# Designing an antibody Fv against a Salinivibrio GST N-terminal domain-containing protein

The target is a GST N-terminal domain-containing protein from Salinivibrio.

Target sequence: MGVIRWILGKIILVVEALTKPKSPKLSAEQTQALERLSEQFTLYQFAACPFCVKVRQASRKLGLPLAVKDAKRDMAARQALEQGGGRIKVPCLRIEDDAGDTRWMYESDDIIAYLNQQTAPIINKI

Starting Fv, numbered sequentially along each chain: VH: QVQLVQSGAEVRKPGASVKVSCKASGDSFSKYDISWVRQAPGQGLEWMGGILLPYGITNYAQAFQGRVTITANESTSTAYMELSSLRSEDTAIYYCARTTGSDHYLAYWGAGTLVTVSS VL: DIQMTQSPSTLSASIGDRVTITCRASEGIYKNLAWYQQKPGKAPKLLIYKASSLQSGAPSRFSGSGSGTDFTLTISSLQPDDFATYYCQQYQSPPYTFGGGTKLEIK

Predicted starting complex, target first:
């Protein structure tokens, strides 16, 4: 069981590496805005989790840098996730607003929808 | 609490320009987005454009592209919408509205500014 | 651009009725939908955000539901203060388009 899960984990990471989306072509202004926006976000994840890969790939497609924390092996990250989010489940996006209030968002589809909504006025500038 | 105070009613002739102001009070001006929404008499709401104040990035609806300019002055906590080449169909109430967090829905609204365009 | 189709355009109802207003997006917007109430001569007022979250100070008889493309605003027991025009708005991607509105009238 452990060997099989380890092999499946490696396959997931190889597939991620082979399927990385192209970075968008952005102006310097857009890139700087995305960097500032990204300061609000931290993704709590397991590296080989398929749903976490889905979020990382979505972020790459948006050109959004996304800080990550390993909730499996980093005990401080695991504790923060449990205490802040309420449970050790990944992916979870920590969102820190300008007032210092923290929001914890679970579910990969919800996280991706949120990142798309946050980045749209920057990258799809009309 | 957050308040958006808009400039007073305006009357203009066709072909002129109008600039409407929206002064914010309450919390930090530059943390949030300002949108401009208009409503012609008896009609629905129409999003015109907005400014992402943290980034200085503007977006305009295609119907207003080239005629609308949205700006802000952080030192006075005031946003502006300028509409040029006015026509009679631009007669409407113009609202400014602001987000409250990182999401782009409009939590706070000004009382509106009536702009009348007539010959 | 994402088009928002709101129905009905006019709805007549009596005090105490359960009222349902619908809004359809031309493409998926997840839960990035807001509902606003507007009374004559006044600015719109936020009622619902994220499709189903009730804005602070809004009466609990208002509820929202839906995700993706189909959304519903429900008033469980209509009160006199609820006769107004209601608008949906998507905020997934600019332009942040509104529905055409639903005027709720006393029967």
């Amino acid at each position: 069981m452990g060997v099989i899960r380890w092999i499946l984990g490696k396959i997931i990471l190889v597939v991620e590496a082979l399927t990385k989306p192209k970075s968008p072509k952005l102006s310097a202004e857009q890139t700087q805005a995305l960097e500032r926006l990204s300061e609000q976000f931290t993704l709590y994840q397991f590296a080989a989790c398929p749903f976490c890969v889905k979020v990382r790939q979505a972020s790459r497609k948006l050109g959004l840098p996304l800080a990550v924390k390993d909730a499996k092996r980093d005990m401080a990250a695991r504790q923060a996730l449990e205490q802040g989010g309420g449970r050790i489940k990944v992916p979870c996006l920590r969102i820190e607003d300008d007032a210092g209030d923290t929001r914890w968002m679970y579910e990969s589809d919800d996280i991706i929808a949120y990142l798309n909504q946050q980045t749209a006025p920057i990258i799809n500038k009309i | 609490q957050v308040q958006l105070v808009q400039s007073g009613a305006e009357v203009r002739k066709p072909g002129a320009s109008v600039k409407v102001s929206c002064k914010a009070s309450g919390d930090s001006f530059s943390k949030y987005d300002i949108s401009w929404v208009r409503q012609a008499p008896g009609q629905g709401l129409e999003w015109m454009g907005g400014i992402l104040l943290p980034y200085g990035i503007t977006n305009y609806a295609q119907a207003f592209q080239g005629r609308v300019t949205i700006t802000a002055n952080e030192s006075t906590s005031t946003a502006y919408m300028e509409l040029s080449s006015l026509r009679s169909e631009d007669t409407a109430i113009y609202y400014c509205a602001r987000t409250t967090g990182s999401d782009h829905y409009l939590a706070y609204w000004g009382a509106g500014t009536l702009v009348t365009v007539s010959s | 651009d994402i088009q928002m189709t709101q129905s009905p355009s006019t709805l007549s109802a009596s005090i105490g009725d359960r009222v349902t207003i619908t809004c359809r997006a031309s493409e998926g917007i997840y839960k990035n939908l807001a509902w606003y109430q507007q009374k004559p001569g006044k600015a719109p007022k936020l009622l619902i955000y994220k499709a189903s979250s009730l804005q602070s100070g809004a009466p609990s008889r208002f509820s929202g539901s839906g995700s993706g493309t189909d959304f519903t605003l429900t008033i469980s027991s209509l009160q006199p203060d609820d006769f107004a025009t209601y608008y949906c708005q998507q905020y997934q991607s600019p332009p942040y388009t509104f529905g055409g509105g639903t005027k709720l009238e006393i029967k």

All structures and effects on binding here are computed predictions, and none has been measured.

## Trial 1: VL Y91E

The Fv with VL Y91E is a weaker predicted hit than the starting design, which remains the running best. In CDR-L3, Y91 rests against target Q117, whereas the glutamate makes a backbone hydrogen bond to it. VH D103 and H104 each lose a hydrogen bond to Q117, and an unfavorable pairing of VL K50 with target R103 also disappears. Tyrosine may simply fit this spot better than a smaller, charged side chain.

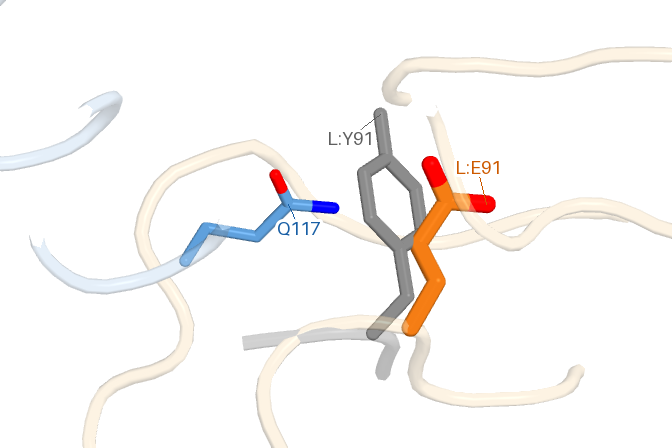
VL Y91E beside target Q117, with the old side chain gray, the new one orange and the target blue. The close-ups each come from a single predicted structure, whose polar contacts are dashed; the text counts only contacts that most of the models share.

## Trial 2: VH I57Y + VH N59F + VL N32L

On this prediction, VH I57Y + VH N59F + VL N32L would make binding much weaker. In CDR-H2, I57 lies against target E29, I122 and K125, while N59 hydrogen-bonds to the backbone of target P121 and I126. VL N32 touches target Q117. The variant has no reliable pose. Phenylalanine cannot make asparagine's side-chain hydrogen bonds, and the new rings may crowd the loop, but the effects cannot be separated.

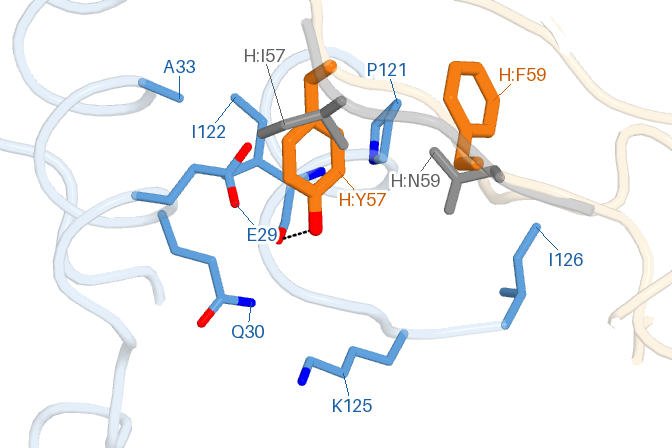
VH I57Y and N59F near target E29, P121, I122, K125 and I126.

## Trial 3: VH Y55I + VH G56F + VL S93V

Compared with the running best, VH Y55I + VH G56F + VL S93V is predicted to reduce affinity. Y55, in CDR-H2, spans target A33, R36, L37 and I122, but isoleucine reaches only R36 and I122. G56 grazes target E29, and F56 finds no lasting partner. VL V93 sits more firmly on target A120 than serine does, while VH H104 slips off target P121. Poorer coverage of the largely nonpolar patch at VH 55 is one plausible cost.

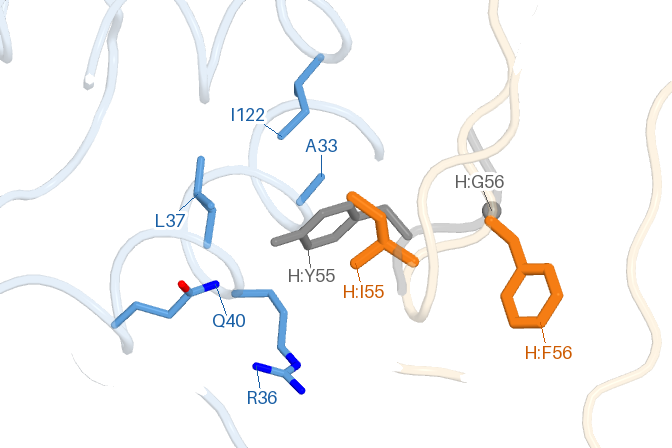
VH Y55I and G56F with target A33, R36, L37 and I122.

## Trial 4: VH Y55F + VL Q92F + VL S93K

Introduce VH Y55F + VL Q92F + VL S93K and you get a predicted improvement in binding. F55 covers the same target residues as the tyrosine, so the hydroxyl looks dispensable. In CDR-L3, Q92 only skims the helix around target Q117, whereas F92 settles against N116 and Q117. K93, like the serine, just brushes target A120. The new aromatic contact is a tempting explanation, though it is not tested alone. All three substitutions carry forward into the new running best.

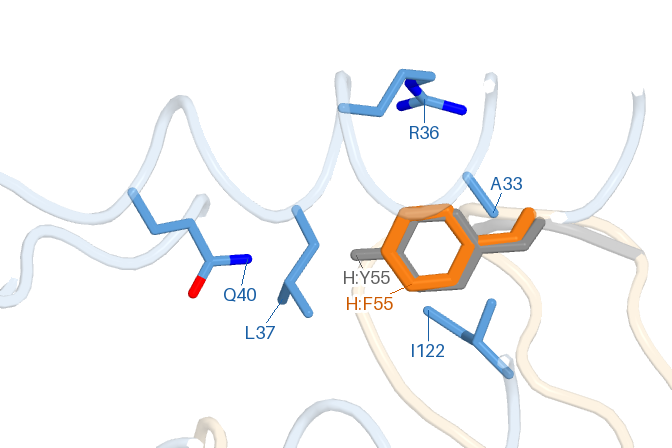
VH Y55F among target A33, R36, L37, Q40 and I122.

## Trial 5: VH K31H + VH P54Y + VL P94F

For VH K31H + VH P54Y + VL P94F, the computed consequence is a large loss in complex formation. In the running best, K31 of CDR-H1 touches target D98 and hydrogen-bonds to its backbone. P54 of CDR-H2 makes a backbone hydrogen bond to target R36, and VL P94 lies on target A120, P121 and I126. The variant cannot be placed with confidence. Removing the prolines could loosen both loops, and histidine lacks lysine's reach.

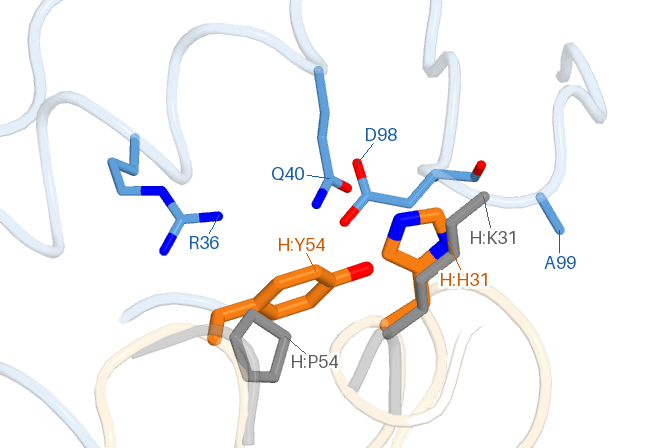
VH P54Y and K31H near target R36 and D98, with the variant laid onto the earlier design's pose.

## Trial 6: VL P94I

The Fv with VL P94I is a weaker predicted hit than the running best. Isoleucine keeps the proline's contact with target P121 but trades A120 and I126 for N124, while VL F92 picks up target A113. Both side chains are nonpolar, so the difference is probably shape: proline's compact ring may hold CDR-L3 snugly against the end of the target helix.

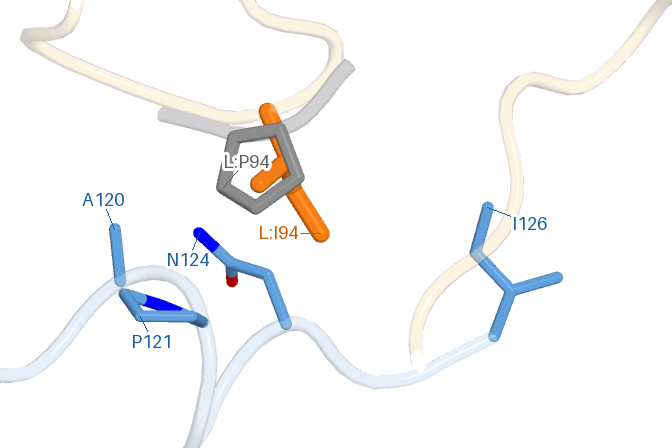
VL P94I with target A120, P121, N124 and I126.

## Trial 7: VH K31N

On this prediction, VH K31N would make binding far weaker. This one substitution removes the lysine that meets target D98 and leaves no trustworthy pose. Asparagine is shorter and neutral, so it may fail to reach the D98 backbone, and it offers no positive charge to that acidic loop.

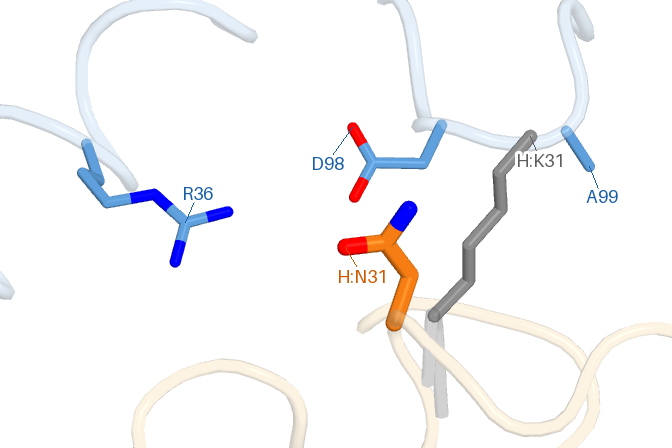
VH K31N near target R36, D98 and A99, with the variant laid onto the earlier design's pose.

## Trial 8: VH I57P + VL K50L + VL Y96F

Against the running best, VH I57P + VL K50L + VL Y96F is predicted to reduce affinity sharply. I57 normally contacts target E29, I122 and K125, and VL Y96 only grazes target P121. VL K50, in CDR-L2, sits near the similarly charged target R103, so leucine might relieve some repulsion. No dependable pose emerges to show whether it does. A proline distorting CDR-H2 is one possible cause.

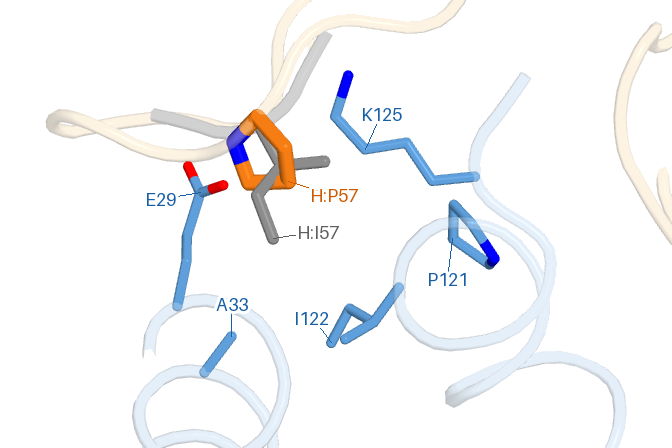
VH I57P near target E29, I122 and K125, with the variant laid onto the earlier design's pose.

## Trial 9: VH P54I + VH T58E + VH N59D

Introduce VH P54I + VH T58E + VH N59D and predicted binding declines steeply. These CDR-H2 positions all form hydrogen bonds in the running best: the P54 backbone to target R36, the T58 backbone to target K125, and N59 to the backbone of target P121 and I126. The variant's placement is uncertain. Aspartate resembles asparagine in size but cannot donate a side-chain hydrogen bond, which may be part of the problem.

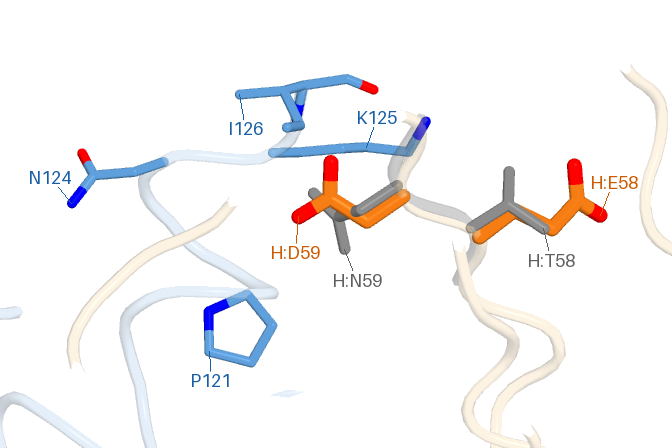
VH N59D and T58E near target P121, K125 and I126, with the variant laid onto the earlier design's pose.

## Trial 10: VH P54W + VH S102H + VH H104N

With VH P54W + VH S102H + VH H104N, modelled complex formation suffers a large loss. In CDR-H3, S102 hydrogen-bonds to target Y114 and, through its backbone, to Q118. H104 bonds to target Q117 and touches P121, while P54 meets target R36. No convincing pose survives. Histidine and tryptophan may be too bulky for the places serine and proline occupy.

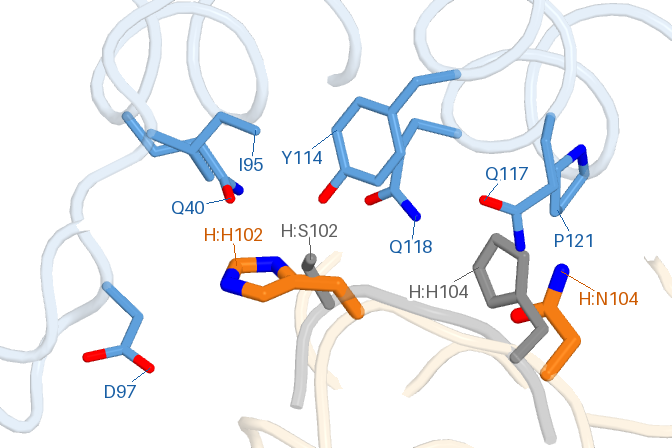
VH S102H and H104N near target Y114, Q117, Q118 and P121.

## Trial 11: VH N59V + VH S102H + VL Y30L

The Fv with VH N59V + VH S102H + VL Y30L is a far weaker predicted hit than the running best. Valine cannot reproduce N59's bonds to the target backbone, histidine again displaces the serine at target Y114, and leucine replaces the CDR-L1 ring lying on target A113. The pose is unreliable. S102H is shared with the previous trial, which makes it a suspect without isolating it.

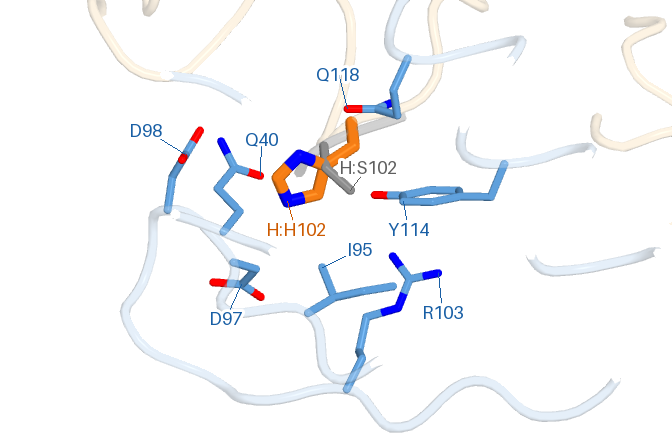
VH S102H near target D97, Y114 and Q118.

## Trial 12: VH K31D + VH P54S + VL Y30L

On this prediction, VH K31D + VH P54S + VL Y30L would make binding much weaker. The original residues meet target D98, R36 and A113, respectively, and the variant has no credible pose. Aspartate would bring a negative charge toward D98. Since K31N alone is so costly, losing the lysine could be explanation enough.

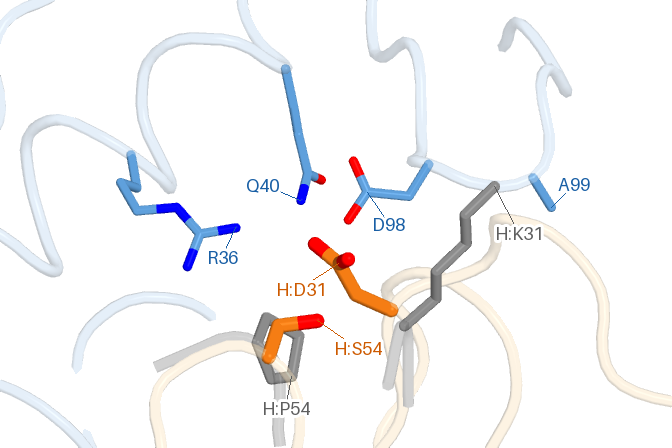
VH K31D and P54S near target R36 and D98, with the variant laid onto the earlier design's pose.

## Trial 13: VH G101E + VL Y91W + VL P95D

Relative to the running best, VH G101E + VL Y91W + VL P95D is predicted to reduce affinity greatly. G101, in CDR-H3, has no consistent target contact, Y91 now only brushes target Q117, and P95 rests on target I126. These modest contacts do not explain why a reliable pose is lost. Glutamate near the acidic target D97 and D98, or altered loop shapes, could contribute.

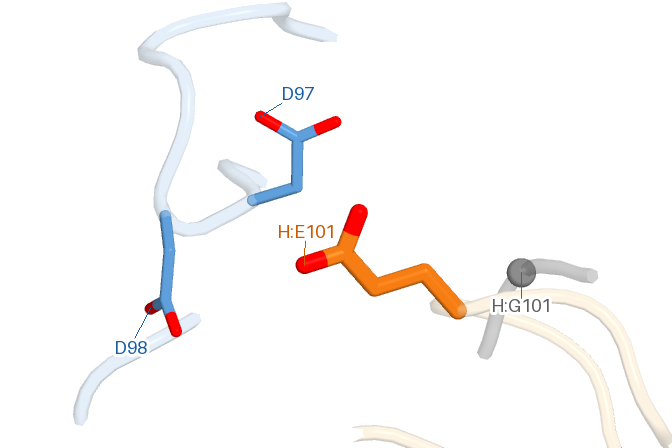
VH G101E with target D97 and D98.

## Trial 14: VL Y30N + VL F92W + VL P95Y

Introduce VL Y30N + VL F92W + VL P95Y and you get a predicted decline in binding. N30 hardly reaches target A113, which the tyrosine covers. W92 adds A113 to its contacts with target N116 and Q117, and Y95 keeps the proline's contact with target I126. VH D103, VH H104 and VL N32 each lose a hydrogen bond to Q117. The larger rings may not make up for the one removed at VL 30.

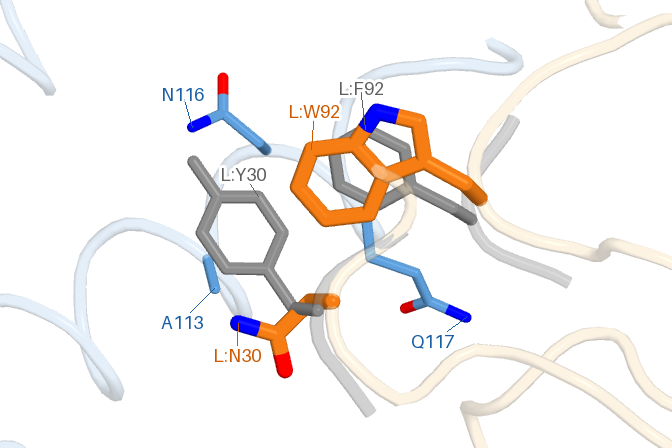
VL F92W and Y30N with target A113, N116 and Q117.

## Trial 15: VL N32F

The computed consequence of VL N32F is a gain in complex formation, and it becomes the running best. In CDR-L1, N32 touches and hydrogen-bonds to target Q117, whereas phenylalanine spreads across A113, Y114 and Q117. VL Y91 gains a backbone hydrogen bond to Q117, while VH D103 and H104 lose their bonds to it. Broad aromatic contact apparently outweighs those polar links, so their loss alone may not explain trials 1 and 14.

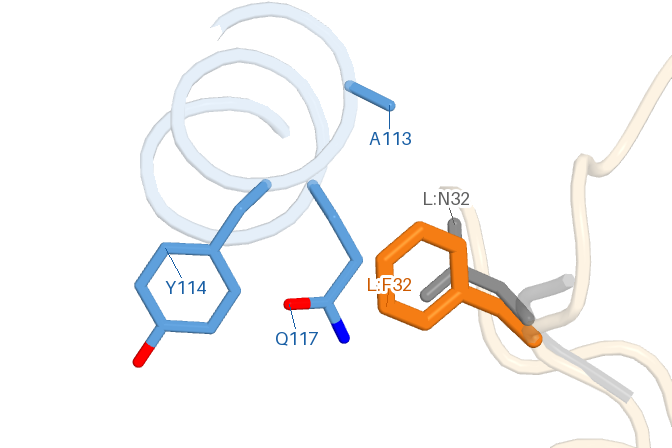
VL N32F against target A113, Y114 and Q117.

## The final design

The best design overall carries VH Y55F + VL N32F + VL Q92F + VL S93K. It is predicted to bind far better than the start, with a confidently modelled interface.

Final sequence: VH: QVQLVQSGAEVRKPGASVKVSCKASGDSFSKYDISWVRQAPGQGLEWMGGILLPFGITNYAQAFQGRVTITANESTSTAYMELSSLRSEDTAIYYCARTTGSDHYLAYWGAGTLVTVSS VL: DIQMTQSPSTLSASIGDRVTITCRASEGIYKFLAWYQQKPGKAPKLLIYKASSLQSGAPSRFSGSGSGTDFTLTISSLQPDDFATYYCQQYFKPPYTFGGGTKLEIK

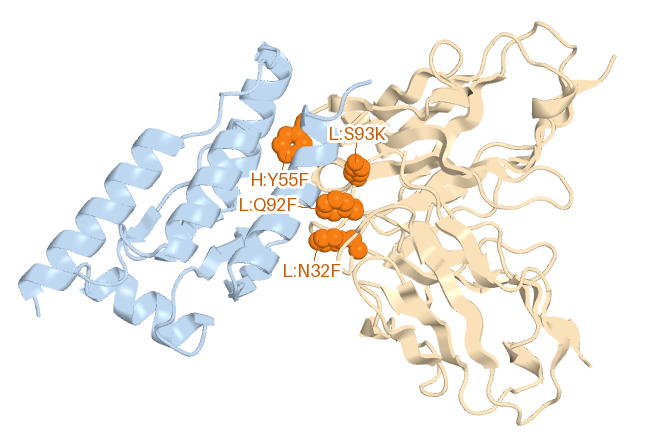
The final complex, with the target pale blue, the Fv pale orange and side chains that differ from the start as orange spheres.

## What this target wants from a binder

The predictions favor aromatic cover for the target helix from A113 to Q117, supplied by VL Y30, F32, Y91 and F92. They also favor a ring at VH 55, spanning target A33, R36, L37 and I122. Single substitutions give the clearest evidence, supporting phenylalanine at VL 32, tyrosine over glutamate at VL 91, proline at VL 94 against target A120 and P121, and lysine at VH 31 beside target D98.

They more tentatively favor keeping VH P54 at target R36, nonpolar VH I57 on target I122, and the small hydrogen-bonding VH N59 and S102 at target P121 and Y114. These positions change only in combinations, all of which fare much worse.

The moves to avoid, on these predictions, are replacing VH K31, swapping out interface prolines and adding acidic side chains. Extra bulk appears to help where a ring can lie along the target's surface, and is risky where it displaces a compact residue that already fits.